# Mutating a minibinder against a cyanobacterial transposase domain

The target is the transposase IS110-like N-terminal domain-containing protein from Cyanophyceae.

Target sequence: MKLPANQQKNQPVPVVKPSSTLEEINQNAAGIDLGSGEHWVCVPTDRADKNVRRFGCFTPDLIAMADWLKECRINTVAMEATGVYWIPVFQILETKGFEVKLVNAPER

Starting binder sequence: QNEEYEVIDEKSRETRIKAMMKNFPEGVKKMSIAEIRQDIVILLEDYMSPEETRESIKNMSREQLIDLSRLTLPFIKKSW

The two are predicted to dock like this:
Amino acid sequence: MKLPANQQKNQPVPVVKPSSTLEEINQNAAGIDLGSGEHWVCVPTDRADKNVRRFGCFTPDLIAMADWLKECRINTVAMEATGVYWIPVFQILETKGFEVKLVNAPER
Amino acid sequence: QNEEYEVIDEKSRETRIKAMMKNFPEGVKKMSIAEIRQDIVILLEDYMSPEETRESIKNMSREQLIDLSRLTLPFIKKSW
């Protein structure tokens, strides 16, 4: 374990994300379109050969989805707070260290 | 009693949620699909209207409903 070779410890400041407020652009952001039986996830085009993927709705599928987001170096996820799956997905993503932005969508 | 249903106070909901947490996963084994749906409606009442929840889960299989219950309970427990 390298001692503070570069002081690259977690930045103590709460802003661990790149300057998303600078240009309102977070290049490590992904979007999730949640459904009742499948979910669609979109990462930036430079993070995966197929940057849009479908995942199932069961626990192993949701874990695989979160793991894929980590592989794509995503730190921020946007999704709508609609339907029932946003709740467990929110918990899974937060537990794995993602910042989750819940966007308000029309109820219908 | 009609008045008890109409006055759904926080204590009554908390008691039901505690029972769900205490009895899961064994309790769900003996529940019908309709009973599992009703429990999910109760679990999510702070986040979604009962109507929205019922619509969202109406076509889910028993296996999906059980898995959704398992996924949702830790979130509610963490809030408590």

All structures and changes in binding described here are computational predictions, not experimental observations.

## Step 1: Glu52Lys/Met60Leu/Leu71Ala

This variant is expected to be a much weaker binder than the starting design, our first reference. In the reference, binder Leu71 in helix 5 rests against target Thr59, Leu62 and Pro88, binder loop residue Met60 meets target Ser36 and Tyr85, and binder Glu52 has no stable partner. The variant cannot be placed reliably on the target. Alanine probably leaves a hydrophobic gap, though the mutations are not tested separately.

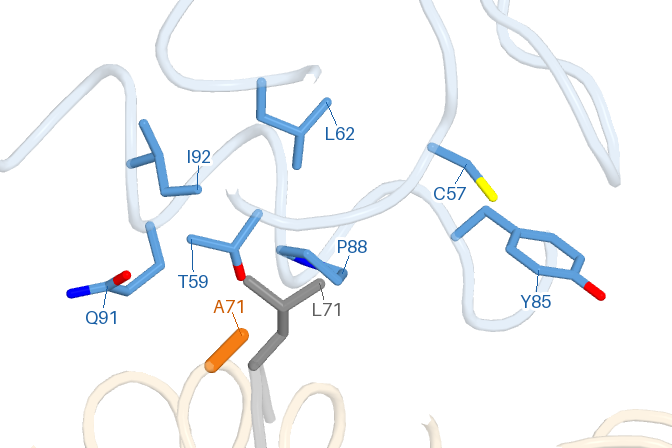
Binder Leu71Ala near target Thr59, Leu62 and Pro88, with the old side chain gray, the new one orange and target residues blue. Each close-up shows one of several predicted models, with close polar atoms joined by dashes; the description keeps to bonds found in a majority of the models.

## Step 2: Ile17Val/Leu68Phe

Predicted affinity increases, and both mutations enter the reference. Binder position 17 lies away from the interface. In helix 5, Leu68 touches target Val84 and Tyr85, whereas Phe68 touches Val84 and Pro88. Its broad ring plausibly suits this nonpolar patch. Nearby, binder Ser56 gains a backbone hydrogen bond to target Tyr85 and binder Leu71 reaches target Ile92, while binder Tyr47 and Ile57 lose their contacts.

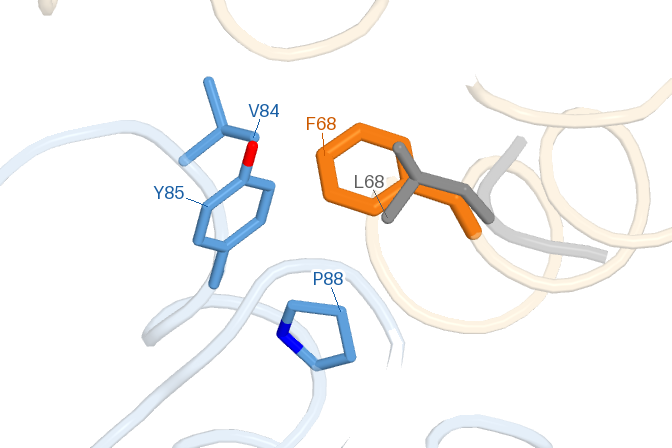
Binder Leu68Phe beside target Val84, Tyr85 and Pro88.

## Step 3: Met60Thr/Phe75His

The pair comes out far behind in the prediction. Binder Phe75 in helix 5 spans target Trp86, Ile87, Phe90 and Gln91, but the smaller, more polar histidine keeps only Gln91. Binder Lys78 also loses its hydrogen bond to target Gln91 and its salt bridge to Glu94. These losses appear to outweigh a new hydrogen bond from binder Thr60 to target Tyr85.

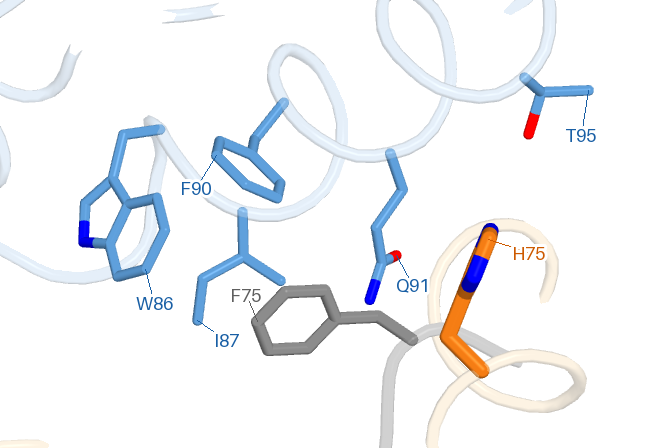
Binder Phe75His with target Trp86, Ile87, Phe90 and Gln91.

## Step 4: Lys29Glu/Gln64Glu/Asp67Glu

These mutations are predicted to be severely damaging, and no dependable complex emerges. In the reference, binder Gln64 lies against target Cys57 and Phe58, while binder Asp67 hydrogen-bonds to the backbone and side chain of target Thr59. Glutamate keeps aspartate's charge but may be too long for that geometry. Binder Lys29 has no lasting contact to lose.

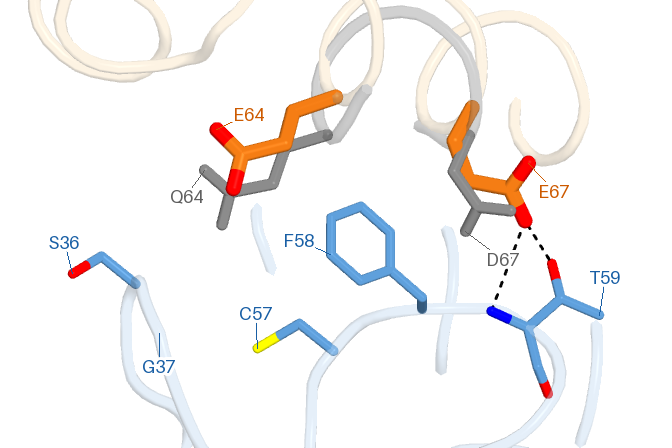
Binder Gln64Glu/Asp67Glu near target Cys57, Phe58 and Thr59.

## Step 5: Met48Val/Ser56Glu/Pro74Leu

This combination comes out ahead in the prediction and becomes the reference. In binder helix 4, Glu56 retains serine's contacts, reaches target Gly83 and adds a hydrogen bond to the backbone of target Val84. Binder Val48 gives up target Gly83 but keeps Val84. Binder Leu74 touches target Gln91 as proline does, and removing proline may steady helix 5. Any of these changes could contribute.

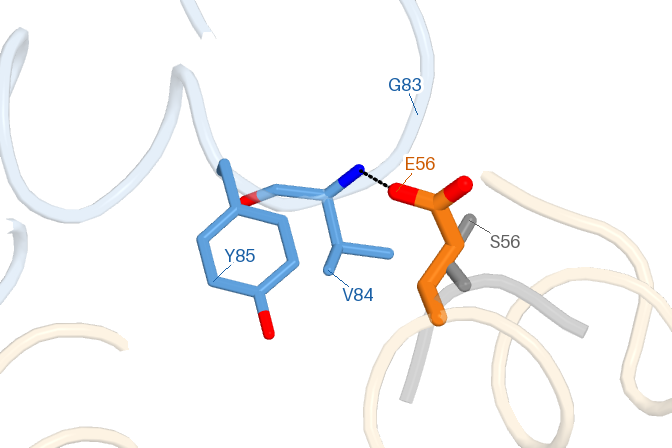
Binder Ser56Glu alongside target Gly83, Val84 and Tyr85.

## Step 6: Phe75Ser/Lys78His

Predicted affinity decreases sharply. Binder Ser75 still engages target Gln91 but cannot reach the hydrophobic Trp86, Ile87 and Phe90 beside it. Binder His78, shorter than lysine and mostly uncharged, loses the links to target Gln91 and Glu94. Both nonpolar burial and charge pairing probably suffer.

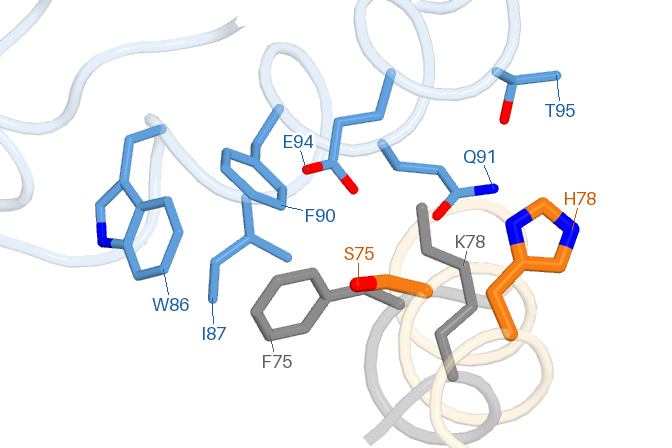
Binder Phe75Ser/Lys78His with target Trp86, Ile87, Phe90, Gln91 and Glu94.

## Step 7: Lys18Glu/Glu56Ala/Leu71Glu

A far weaker binder is expected. Binder Glu71 gains a hydrogen bond to target Thr59, but puts a charge against target Pro88 and Ile92, where leucine sits in the reference. Stripping water from a carboxylate there is likely costly. Binder Ala56 also loses the hydrogen bond to target Val84, and binder Arg70 its bond to target Thr59. Binder position 18 stays out of contact.

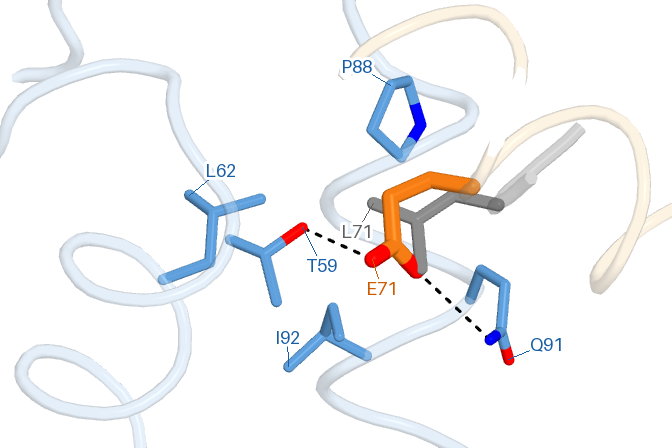
Binder Leu71Glu among target Thr59, Pro88 and Ile92.

## Step 8: Asp67Tyr/Phe75Glu/Lys78Glu

The prediction puts this variant far behind, with no trustworthy binding arrangement. Each mutation offers a possible reason. Bulky tyrosine replaces the aspartate bonded to target Thr59, a charge replaces the ring covering target Ile87 and Phe90, and an acid replaces the lysine paired with target Glu94.

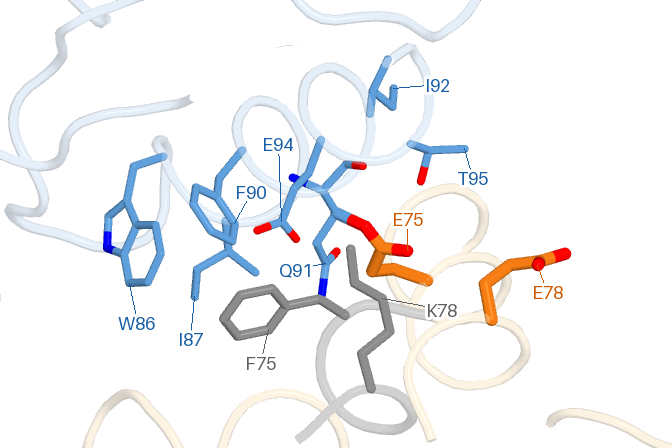
Binder Phe75Glu/Lys78Glu near target Ile87, Phe90, Gln91 and Glu94.

## Step 9: Phe68Ile/Lys78Asp

The two mutations are predicted to be highly damaging. Binder Ile68 keeps target Pro88 but loses Val84, which binder Thr53 now touches. Binder Asp78 still hydrogen-bonds to target Gln91 but cannot form a salt bridge with Glu94. This suggests that the ring's reach, the positive charge or both matter.

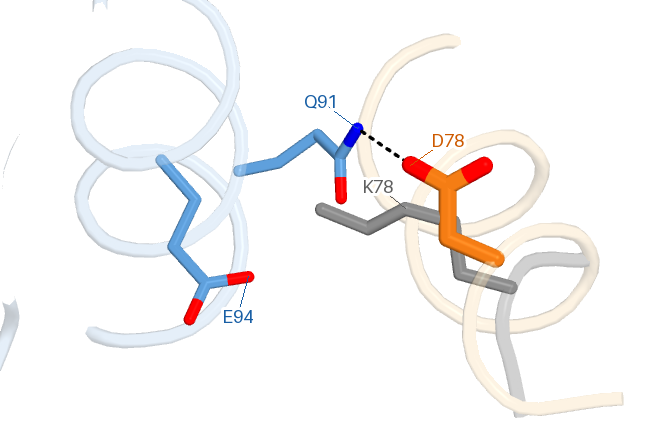
Binder Lys78Asp beside target Gln91 and Glu94.

## Step 10: Val48Gln/Phe68Tyr/Lys78His

There is a large decrease in predicted affinity. Binder Tyr68 preserves the ring's contacts and adds a hydrogen bond to the backbone of target Val84, and binder Gln48 stays against that valine. Binder His78, however, only grazes target Gln91 and lacks the salt bridge. That loss is a plausible cause, although extra polarity around target Val84 could also hurt.

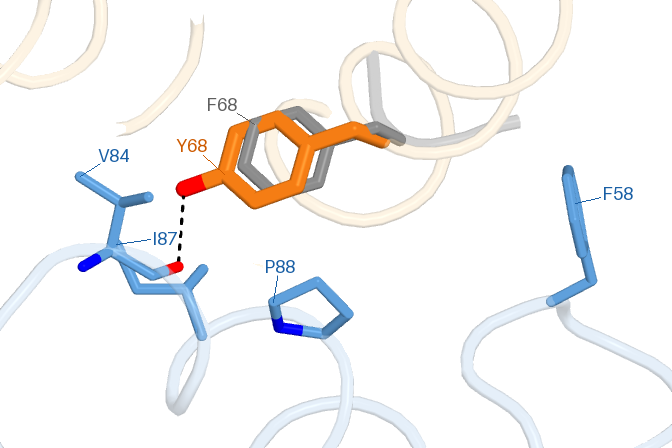
Binder Phe68Tyr with target Phe58, Val84, Ile87 and Pro88.

## Step 11: Gln64Glu/Leu74Met/Phe75Glu

This design is expected to be a weaker binder than the reference. Binder Glu64 and Met74 keep their predecessors' target partners, Phe58 and Gln91 respectively. Binder Glu75 loses target Trp86 and the backbone hydrogen bond to Gln91, and brings negative charge close to target Glu94. Repulsion and poorer hydrophobic coverage are likely explanations.

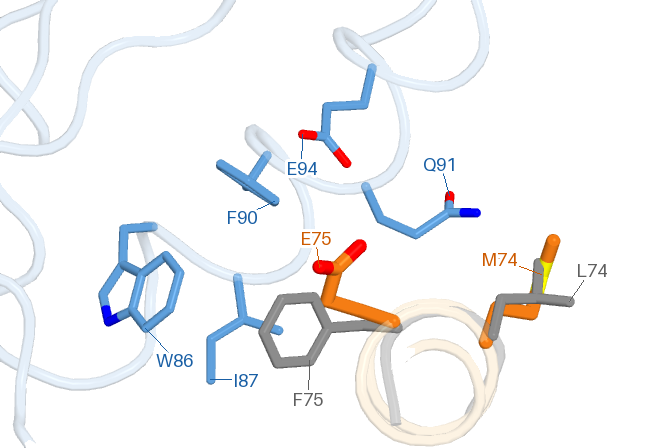
Binder Leu74Met/Phe75Glu near target Trp86, Phe90, Gln91 and Glu94.

## Step 12: Asp67Trp/Phe75His

Predicted affinity decreases steeply, and the binder's placement is too uncertain to read new contacts. Tryptophan presumably cannot reproduce the small aspartate's hydrogen bonds to target Thr59, while histidine may again leave target Trp86, Ile87 and Phe90 uncovered, as in step 3.

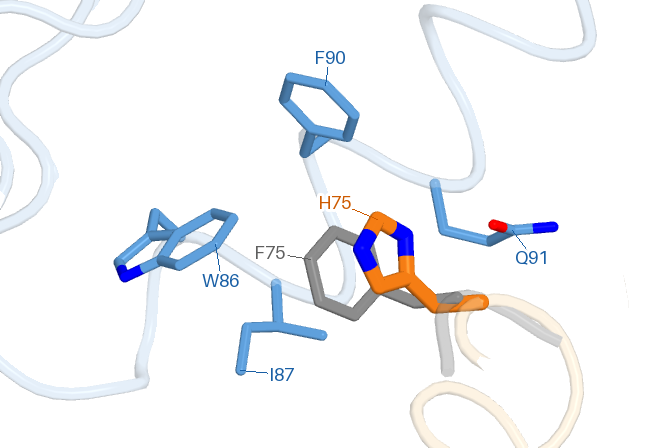
Binder Phe75His beside target Trp86, Ile87, Phe90 and Gln91.

## Step 13: Lys18Arg/Gln64Phe

The pair is predicted to be advantageous, and both mutations are carried forward. In binder helix 5, Gln64 touches only target Phe58, whereas Phe64 also covers Cys57; binder Met60 withdraws from target Phe58. An aromatic ring may suit these nonpolar loop residues. Binder position 18 remains outside the interface, but an indirect contribution cannot be excluded.

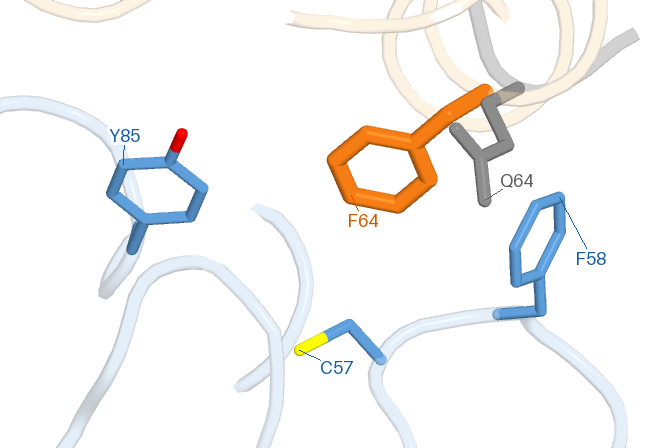
Binder Gln64Phe with target Cys57, Phe58 and Tyr85.

## Step 14: Phe64Gln/Arg70Leu/Thr72Ser

This variant comes out behind the new reference in the prediction. Binder Gln64 maintains contact with target Cys57 and Phe58 and adds a hydrogen bond to the backbone of target Ser36. Binder Leu70 cannot make arginine's hydrogen bond to target Thr59, and binder Ser72, lacking threonine's methyl group, scarcely reaches target Ile87. Either loss might matter.

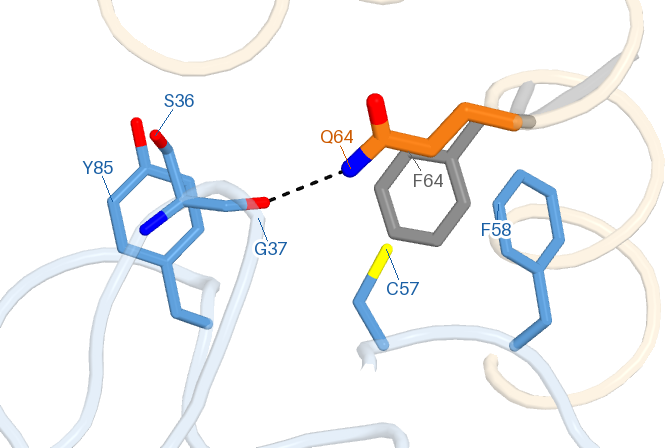
Binder Phe64Gln near target Ser36, Cys57 and Phe58.

## Step 15: Lys30Gly/Val41Ile/Asp46Glu

Together these are predicted to be very damaging. The binder positions lie in helix 2, helix 3 and a loop, and none engages the target consistently before or after, so contacts do not explain the result. Glycine might destabilize its helix, but that is conjecture.

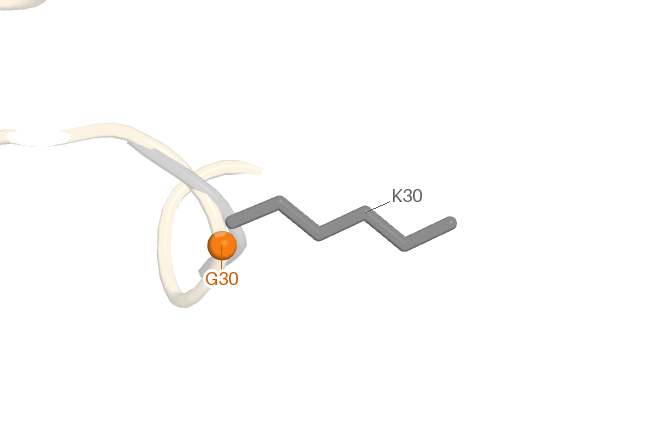
Binder Lys30Gly, with no target residue near enough to draw.

## Step 16: Arg70His/Phe75Ile/Lys78Thr

The result is expected to be a much weaker binder. Binder His70 and Thr78 lose the polar links to target Thr59, Gln91 and Glu94, and binder Glu56 loses its hydrogen bond to target Val84. Binder Ile75 touches only target Gln91, suggesting that hydrophobicity without phenylalanine's reach is insufficient here.

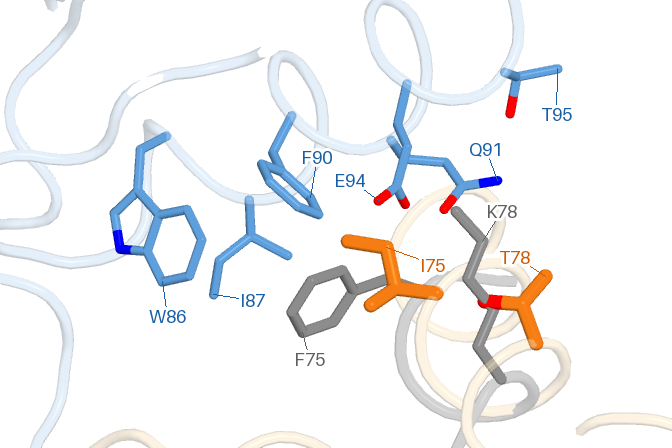
Binder Phe75Ile/Lys78Thr with target Trp86, Phe90, Gln91 and Glu94.

## Step 17: Phe64Gln/Thr72Ser

These mutations are predicted to be tolerated, with about the same affinity, and the reference is unchanged. Binder Gln64 keeps target Phe58 but not Cys57, and binder Ser72 just brushes target Ile87. New contacts from binder Tyr47 and Met60 to target Trp86 and Phe58, respectively, may compensate. Step 14 differs only by Arg70Leu, which points to losing arginine as the cause of that setback.

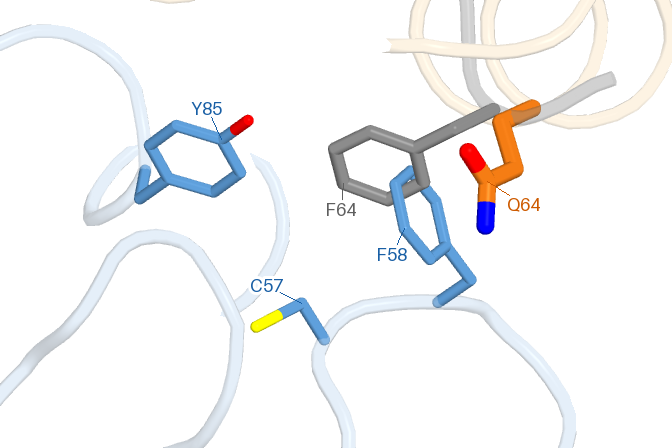
Binder Phe64Gln beside target Cys57, Phe58 and Tyr85.

## Step 18: Glu56Phe/Lys78Tyr

The variant falls far behind in the prediction and has no reliable docked arrangement. Phenylalanine cannot supply glutamate's hydrogen bond to target Val84 and may crowd that loop, while tyrosine lacks the charge to pair with target Glu94.

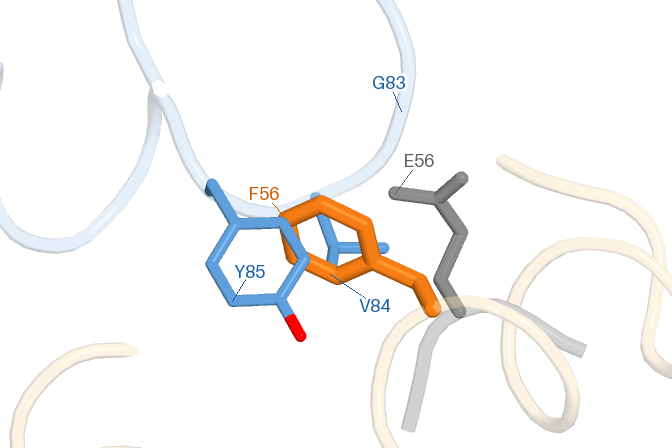
Binder Glu56Phe, overlaid on the reference's pose, near target Gly83, Val84 and Tyr85.

## The resulting design

The best design is the reference from step 13, carrying Ile17Val/Lys18Arg/Met48Val/Ser56Glu/Gln64Phe/Leu68Phe/Pro74Leu. It is expected to be a much stronger binder than the start, and its interface is predicted with confidence.

Final binder sequence: QNEEYEVIDEKSRETRVRAMMKNFPEGVKKMSIAEIRQDIVILLEDYVSPEETREEIKNMSREFLIDFSRLTLLFIKKSW

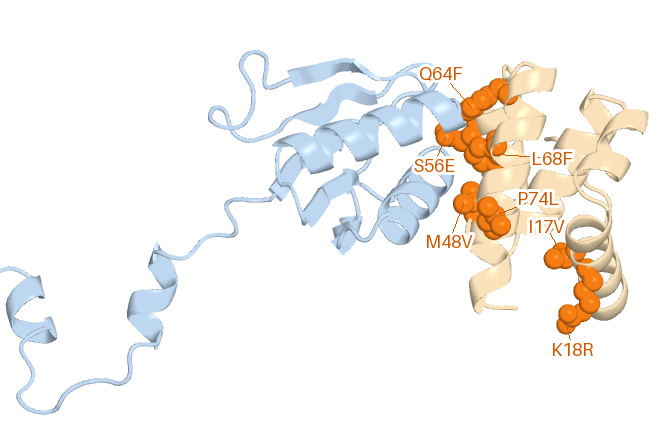
The whole final complex, with the target pale blue, the binder pale orange and side chains that differ from the start as orange spheres.

## What this target wants from a binder

The predictions favor an interface carried by binder helix 5, with a hydrophobic center: Phe68 against target Val84 and Pro88, Leu71 against target Pro88 and Ile92, and Phe75 across target Trp86, Ile87 and Phe90. Binder Leu44 and Val48 add nonpolar cover for target Val84, while binder position 64 appears to accept phenylalanine or glutamine.

Around that center, they favor matched polar groups on the binder: a short Asp67 and a long Arg70 for target Thr59, Glu56 for the backbone of target Val84, and a positive Lys78 for target Glu94.

Because the mutations come in groups, most single-residue preferences remain inferences. Still, the predictions favor designs that avoid small or charged residues in the hydrophobic center, larger side chains at binder position 67, and any loss of positive charge opposite target Glu94. They also caution against assuming that an extra hydrogen bond helps, or that mutations outside the interface are harmless.